# A nanobody against glutaredoxin, substitution by substitution

The surface covered by this nanobody lay on a glutaredoxin from Eubacteriales. It took in parts of several helices, a short piece of strand and the adjoining loop, and it mixed acidic side chains with nonpolar ones. Every structure and outcome below was predicted, and none rests on a binding measurement.

Target sequence: MKKVIMYGSPMCGDCVEAKKVLEAEQIRYGYVDVTAGMAHLKKFLNLRDNRPEFDAVKAEGKIGIPCFVVDDKDLYIMLPEDLDVLR

Starting nanobody: EVQLVESGGGVVQPGGSLRLSCAASGSMYDINVIAWYRQAPGKQRELVALINSDGGTTSADSVKGRFTISRVNAKDTVYLQMNSLRPEDTALYYCYMERRRRFFQRIYWGQGTLVTVSS

Co-folded model of the target and the binder:
């Protein structure tokens, strides 16, 4: 079973829908609400500032949520189409 | 499944021009983001240019005014026009595409085409 950390916000529709998918597929995940406070926001910004997976999102001027970090290694912006990478 | 094949790389003198092409094996109509990346020997891969679904483009500062990204959906093809080439532009150039459907994402990478700028 993989360690999945989801970064998102209840104000983000894609994040709300992604949570529904993970729960329907019985995928366990930890949730970091990036809008809950400064500590959570800083944790997300450290990822966004340092991971190359955010290059396109930054170029578009978008936030980059939902974001999924798997086993502290692989990072996906939005849900990957192959959900098995999260299991 | 979409497969990407780059072409148009080669050897060129400083100040020269090259046009890179990226042919997609599937339709690009639902591709939201298209980009070119490059990786020079001993360096990290870097974003060169990007075009989003509304046609907006962004370029790295190092290539602004010299490189232009474009897409032709009817041909399922993406181009990178590279002008005023410099030795520091020498790198392996990769085509990159993102498909975004609702809250899902799929990423596609090409295999790369080599650009060498030397006297």

Residues are numbered sequentially along each chain, not by an antibody convention. Each variant was built from the best design so far, called the incumbent, and compared with it.

## 1. F104L

The F104L variant was built from the starting design and was predicted to be by far the weaker binder. Phe104, in the binder's CDR3 loop, had rested against target Leu79, Glu81 and Leu83. With leucine, the binder could not be placed reliably, so there were no new contacts to compare. The broad ring probably covered this largely nonpolar patch in a way the smaller side chain could not. Phe104 was kept.

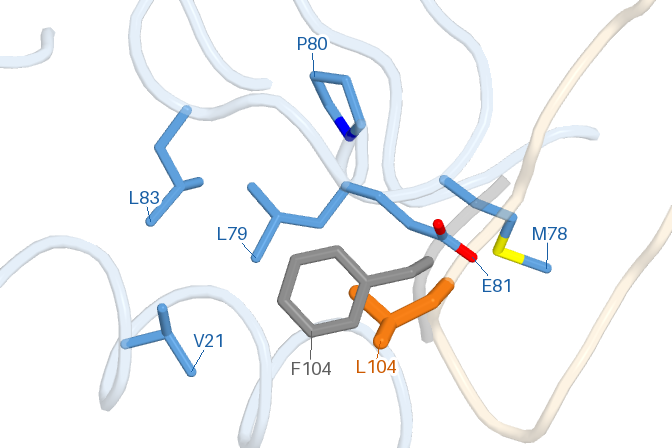
F104L near target Leu79, Glu81 and Leu83, with the old side chain in gray, the new one in orange and target residues in blue. Only one of the repeated predictions is pictured each time, with dashes for its possible hydrogen bonds; a bond that most other predictions lack is treated as absent in the text.

## 2. Y96S

With Y96S, the binder was expected to bind about as strongly as the incumbent. Tyr96, at the base of CDR3, had only grazed target Ala56, and serine made no lasting contact, so there was apparently little to lose. Elsewhere, binder Leu47 replaced Tyr37 against target Asp55, and binder Arg106 lost its salt bridge to target Glu81. The substitution was not retained.

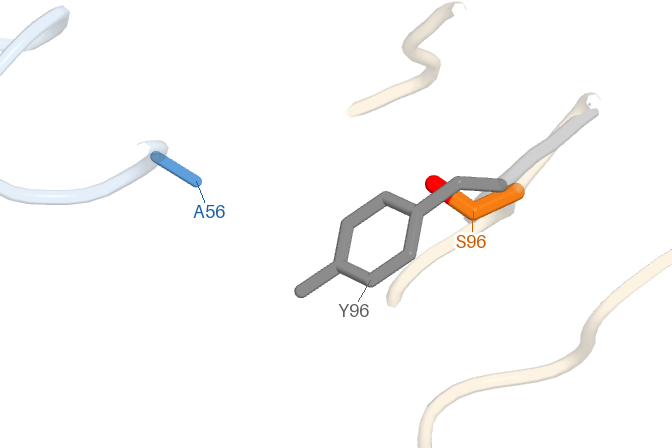
Y96S beside target Ala56.

## 3. E98I

What E98I produced was much tighter predicted binding. In CDR3, Glu98 had held a negative charge close to that of target Glu60. Isoleucine merely brushed target Ala56, which suggested that the gain came from relieving repulsion more than from new packing at this position.

Binder Leu50 also reached target Glu60, and binder Gln105 gained a hydrogen bond to the backbone of target Ile77, while binder Tyr37 and Phe103 gave up some packing. This variant became the incumbent.

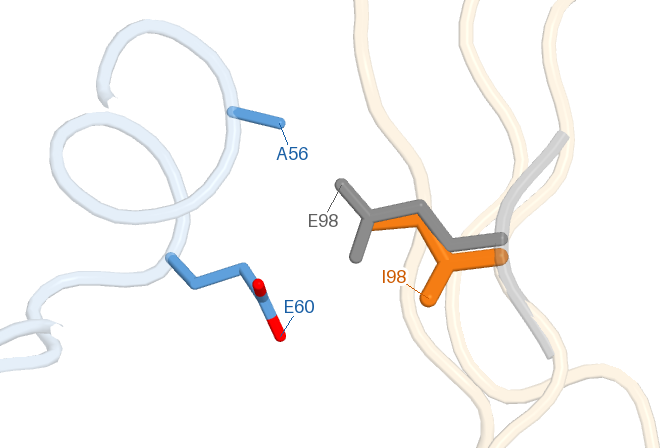
E98I with target Ala56 and Glu60.

## 4. R100P+F104S

Against the target, the R100P+F104S variant was predicted to perform far worse than the incumbent. Binder Arg100 had formed a salt bridge with target Glu60 and leaned on Met78, while binder Phe104 had covered the patch around target Leu79. No dependable model of the new complex emerged. Losing the charge, constraining CDR3 with proline or removing the ring could each have contributed. Both substitutions were dropped.

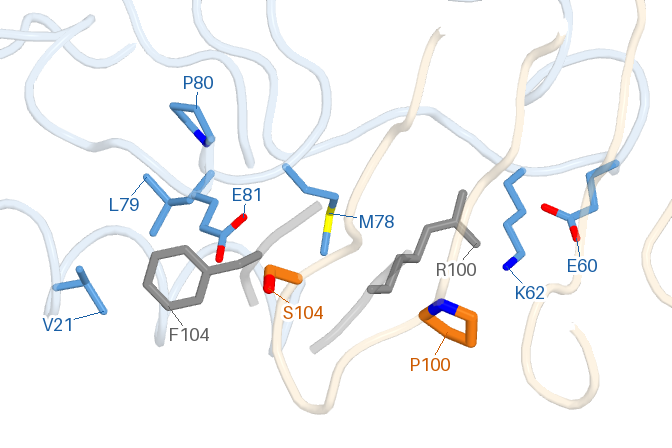
R100P+F104S with target Glu60, Met78, Leu79 and Glu81.

## 5. I98L

The binder bearing I98L was modelled as engaging the target less tightly than the incumbent did. Both isomers made only glancing contact with target Ala56, but their surroundings differed. Binder Thr58 lost its hydrogen bond to the backbone of target Ala59, and binder Leu50 and Arg100 lost packing on target Glu60 and Met78, respectively, although binder Phe103 regained target Asp14. Leucine's different branching may have unsettled its neighbours. Ile98 stayed.

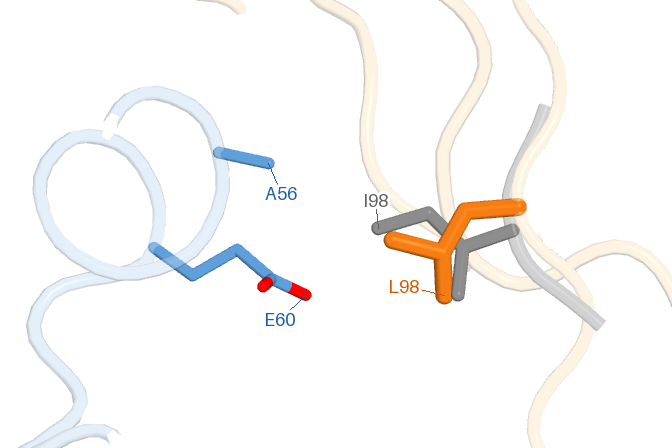
I98L with target Ala56 and Glu60.

## 6. F103V

Binding was computed for F103V, and the substitution helped. In CDR3, Phe103 had lain against target Glu17 and Val21. Valine met Asp14, Glu17 and Ala18 on the same helix and preserved the backbone hydrogen bond with target Leu79. Binder Arg102 gained a salt bridge to target Glu17, while binder Arg100 left target Met78. A compact side chain may have let the loop sit better against the helix. F103V was carried forward.

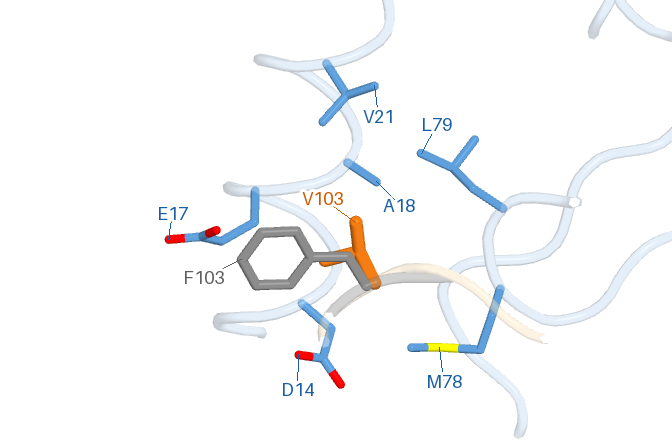
F103V with target Asp14, Glu17, Ala18, Val21 and Leu79.

## 7. R100Y

Built from the new incumbent, the R100Y variant was predicted to be a much weaker binder. Binder Arg100 had paired with target Glu60, despite the nearby positive charge of target Lys62. Tyrosine exchanged that salt bridge for packing on target Met78, and binder Leu50 and Tyr96 lost their respective contacts with target Glu60 and Ala56. Nonpolar contact seemed a poor replacement for the charge pair, and Arg100 remained.

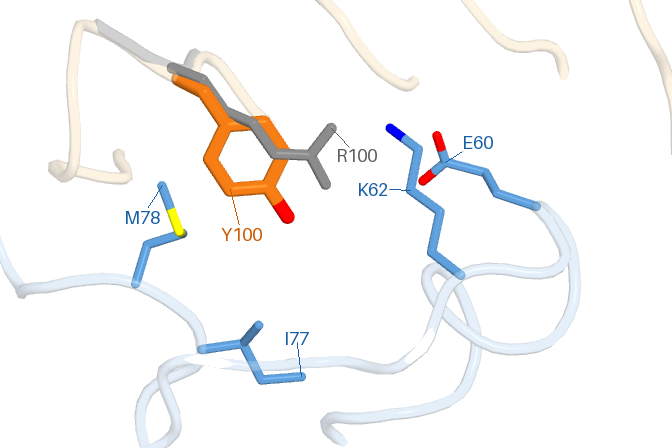
R100Y among target Glu60, Lys62, Ile77 and Met78.

## 8. M28I+V103P

With M28I+V103P, the binder was expected to bind more strongly than the incumbent. Position 28, in CDR1, had no stable target contact before or after. Binder Pro103 kept valine's contacts with target Glu17 and Ala18, gave up Asp14, and added Val21 and Leu79. The backbone hydrogen bond to Leu79 survived, presumably through the carbonyl, since proline has no amide hydrogen to donate.

Next door, binder Arg102 moved its salt bridge from target Glu17 to Asp14 and settled against Gly13 and Asp14. Proline may have stiffened the loop in a suitable shape, but neither substitution was tested alone. Both entered the incumbent.

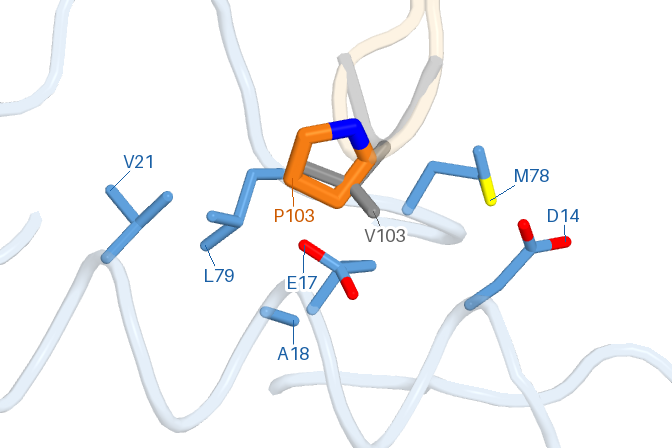
V103P with target Glu17, Ala18, Val21 and Leu79.

## 9. R102S

R102S left predicted binding essentially unaltered. In CDR3, Arg102 had made a hydrogen bond to the backbone of target Gly13, a salt bridge with Asp14, and packing contacts with both and with Glu17. Serine offered just a hydrogen bond to Asp14. Arginine's contacts may have done little more than repay the cost of ordering and desolvating a long, charged side chain. The incumbent stood.

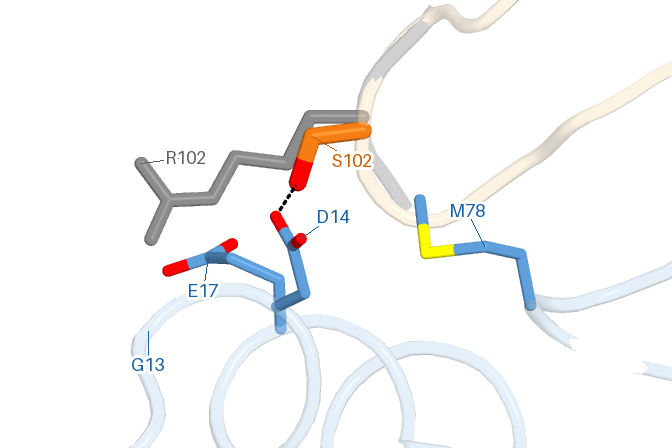
R102S near target Gly13, Asp14 and Glu17.

## 10. L50F+R100K

The L50F+R100K variant performed far worse than the incumbent in the predictions. In CDR2, Leu50 had touched target Ala56 and Glu60, whereas phenylalanine touched Ala59 and Glu60. Binder Lys100 preserved the salt bridge to Glu60, but binder Tyr96 and Arg102 lost packing on target Ala56 and Glu17, respectively. The ring may have been too bulky, or lysine a poor match for arginine's geometry, and the pair did not separate these possibilities. Neither was kept.

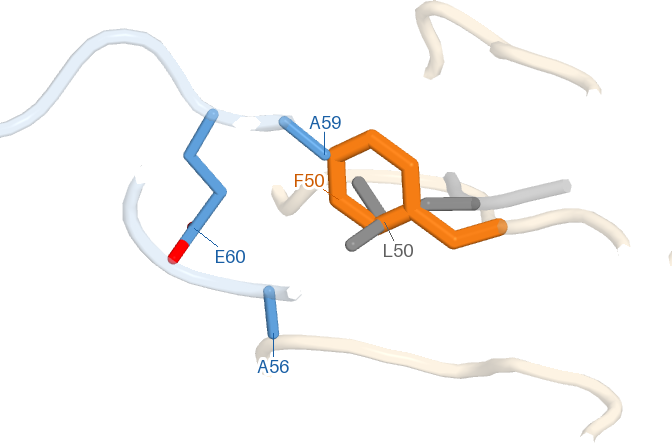
L50F beside target Ala56, Ala59 and Glu60.

## 11. N52F+R102W

The binder bearing N52F+R102W was predicted to engage the target far less tightly than the incumbent. In CDR2, Asn52 had scarcely reached target Glu60, while phenylalanine pressed on Ala59 and Glu60. Binder Val33 and Leu50 lost contact with Glu60, and binder Thr58 lost its hydrogen bond to Ala59, hinting at crowding.

Binder Trp102 still lay against target Asp14 and Glu17 but lacked arginine's polar bonds. Since serine had been tolerated there, added bulk at either site was a likelier cause than lost charge. The pair was discarded.

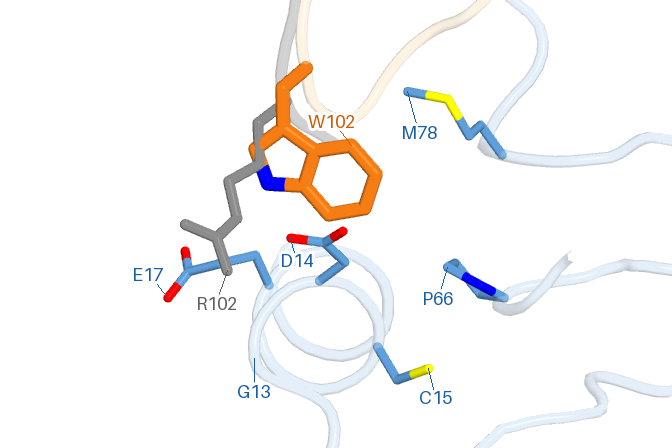
R102W with target Gly13, Asp14, Cys15 and Glu17.

## 12. I98V

Binding was computed for I98V, which neither clearly helped nor hurt. Valine lost isoleucine's faint contact with target Ala56, and binder Arg100 regained target Met78. This fitted the view that position 98 supplied little useful packing. Ile98 was retained.

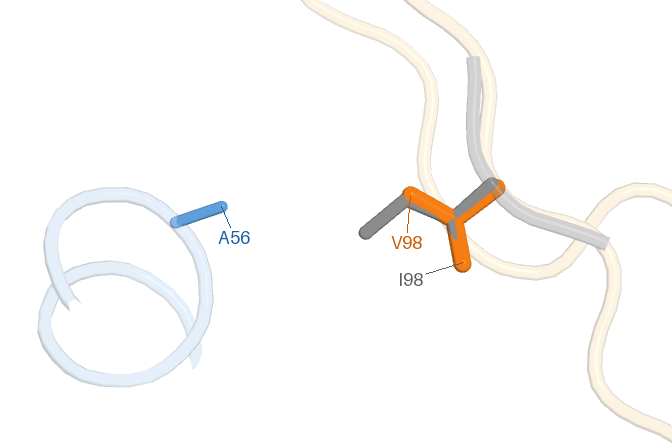
I98V beside target Ala56.

## 13. Y96D

The Y96D variant was predicted to be neither appreciably stronger nor weaker than the incumbent. Binder Tyr96 by now rested on target Ala56, whereas aspartate made no persistent contact, and binder Gln105 lost its packing on target Ile77. The ring again appeared dispensable, and the new charge perhaps lay too far from the target's acids to matter. The incumbent was unchanged.

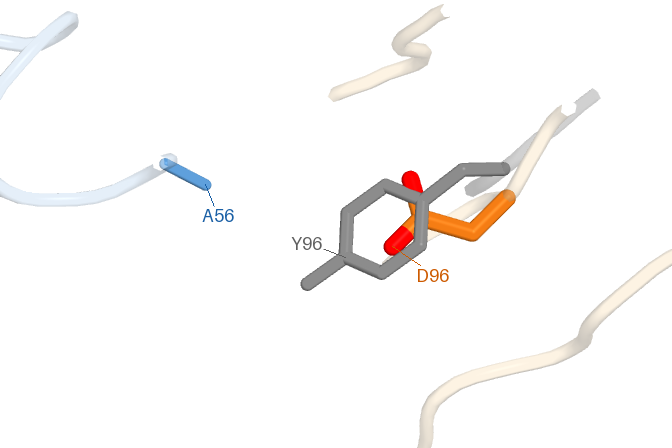
Y96D beside target Ala56.

## 14. V33A

With V33A, the binder was expected to bind about as strongly as the incumbent. At this CDR1 position, alanine still touched target Glu60, so valine's extra methyl groups seemed unnecessary. Binder Leu50 and Arg100 gained some packing and binder Gln105 lost some. The substitution was not carried forward.

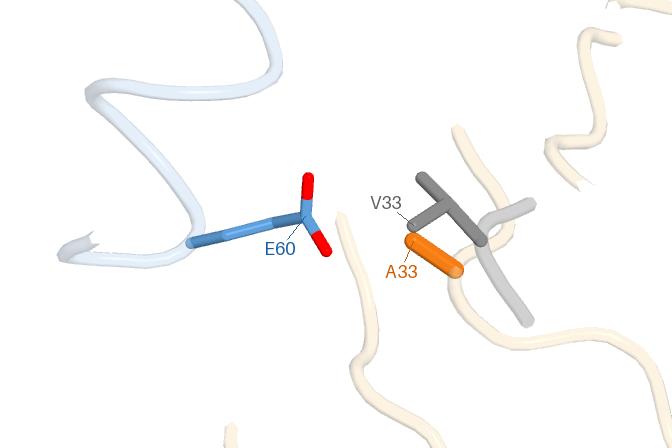
V33A beside target Glu60.

## 15. R106P

What R106P produced was weaker predicted binding. In CDR3, Arg106 had both lain against target Glu81 and formed a salt bridge with it, and proline kept only the packing. Binder Gln105 lost its backbone hydrogen bond to target Leu79, while binder Phe104 exchanged target Val21 and Leu83 for Pro80. The same salt bridge had vanished without evident cost in Y96S, so distortion of the loop was the more plausible cause. Arg106 stayed.

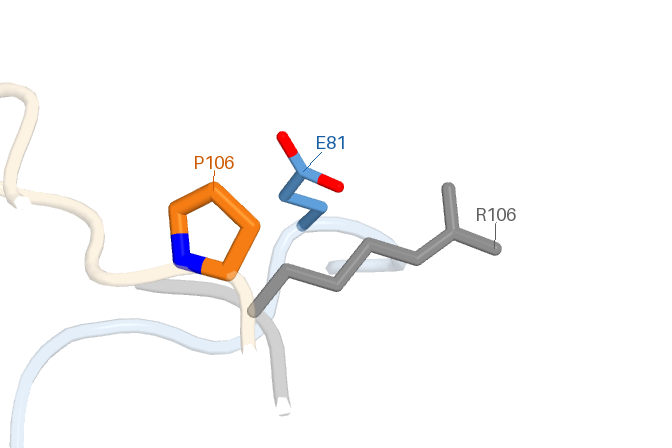
R106P beside target Glu81.

## 16. I98S

The I98S variant was predicted to perform on par with the incumbent. Serine gave up the light touch on target Ala56, while binder Arg100 gained packing on target Met78 and binder Gln105 lost it on target Ile77. That a small polar residue sufficed supported the inference that E98I had helped by removing a charge. I98S was not adopted.

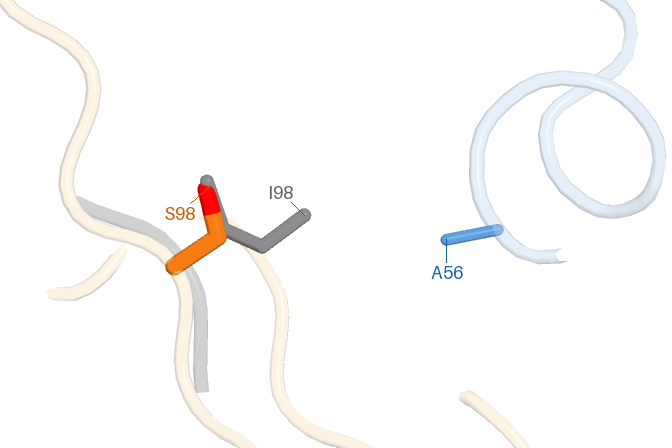
I98S beside target Ala56.

## What this target wants from a binder

The best design was variant 8, which carried M28I+E98I+F103P relative to the start. Its interface was modelled with confidence, and its predicted binding was far better than that of the starting nanobody.

Final sequence: EVQLVESGGGVVQPGGSLRLSCAASGSIYDINVIAWYRQAPGKQRELVALINSDGGTTSADSVKGRFTISRVNAKDTVYLQMNSLRPEDTALYYCYMIRRRRPFQRIYWGQGTLVTVSS

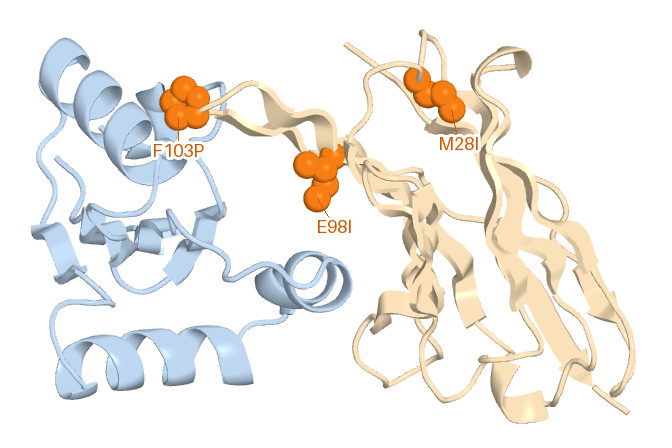
The final complex, with the target in pale blue, the binder in pale orange and the side chains of M28I+E98I+F103P as orange spheres.

The predictions favored an interface carried mainly by CDR3. Binder Phe104 laid an aromatic ring on target Val21, Leu79 and Leu83, and a compact valine or proline at binder position 103 suited the adjacent helix. Binder positions 103 and 105 made backbone hydrogen bonds with target Leu79. Near target Glu60, the preferred arrangement was arginine at binder position 100 and an uncharged residue at 98, where isoleucine, valine and serine all served but leucine did less well. Binder positions 33, 96 and 102 tolerated smaller side chains.

The predictions argued against glutamate at binder position 98, tyrosine at 100, a smaller replacement for Phe104 and proline at 106. Large aromatic residues at 50, 52 and 102 also warranted caution, although each was tried only alongside another substitution.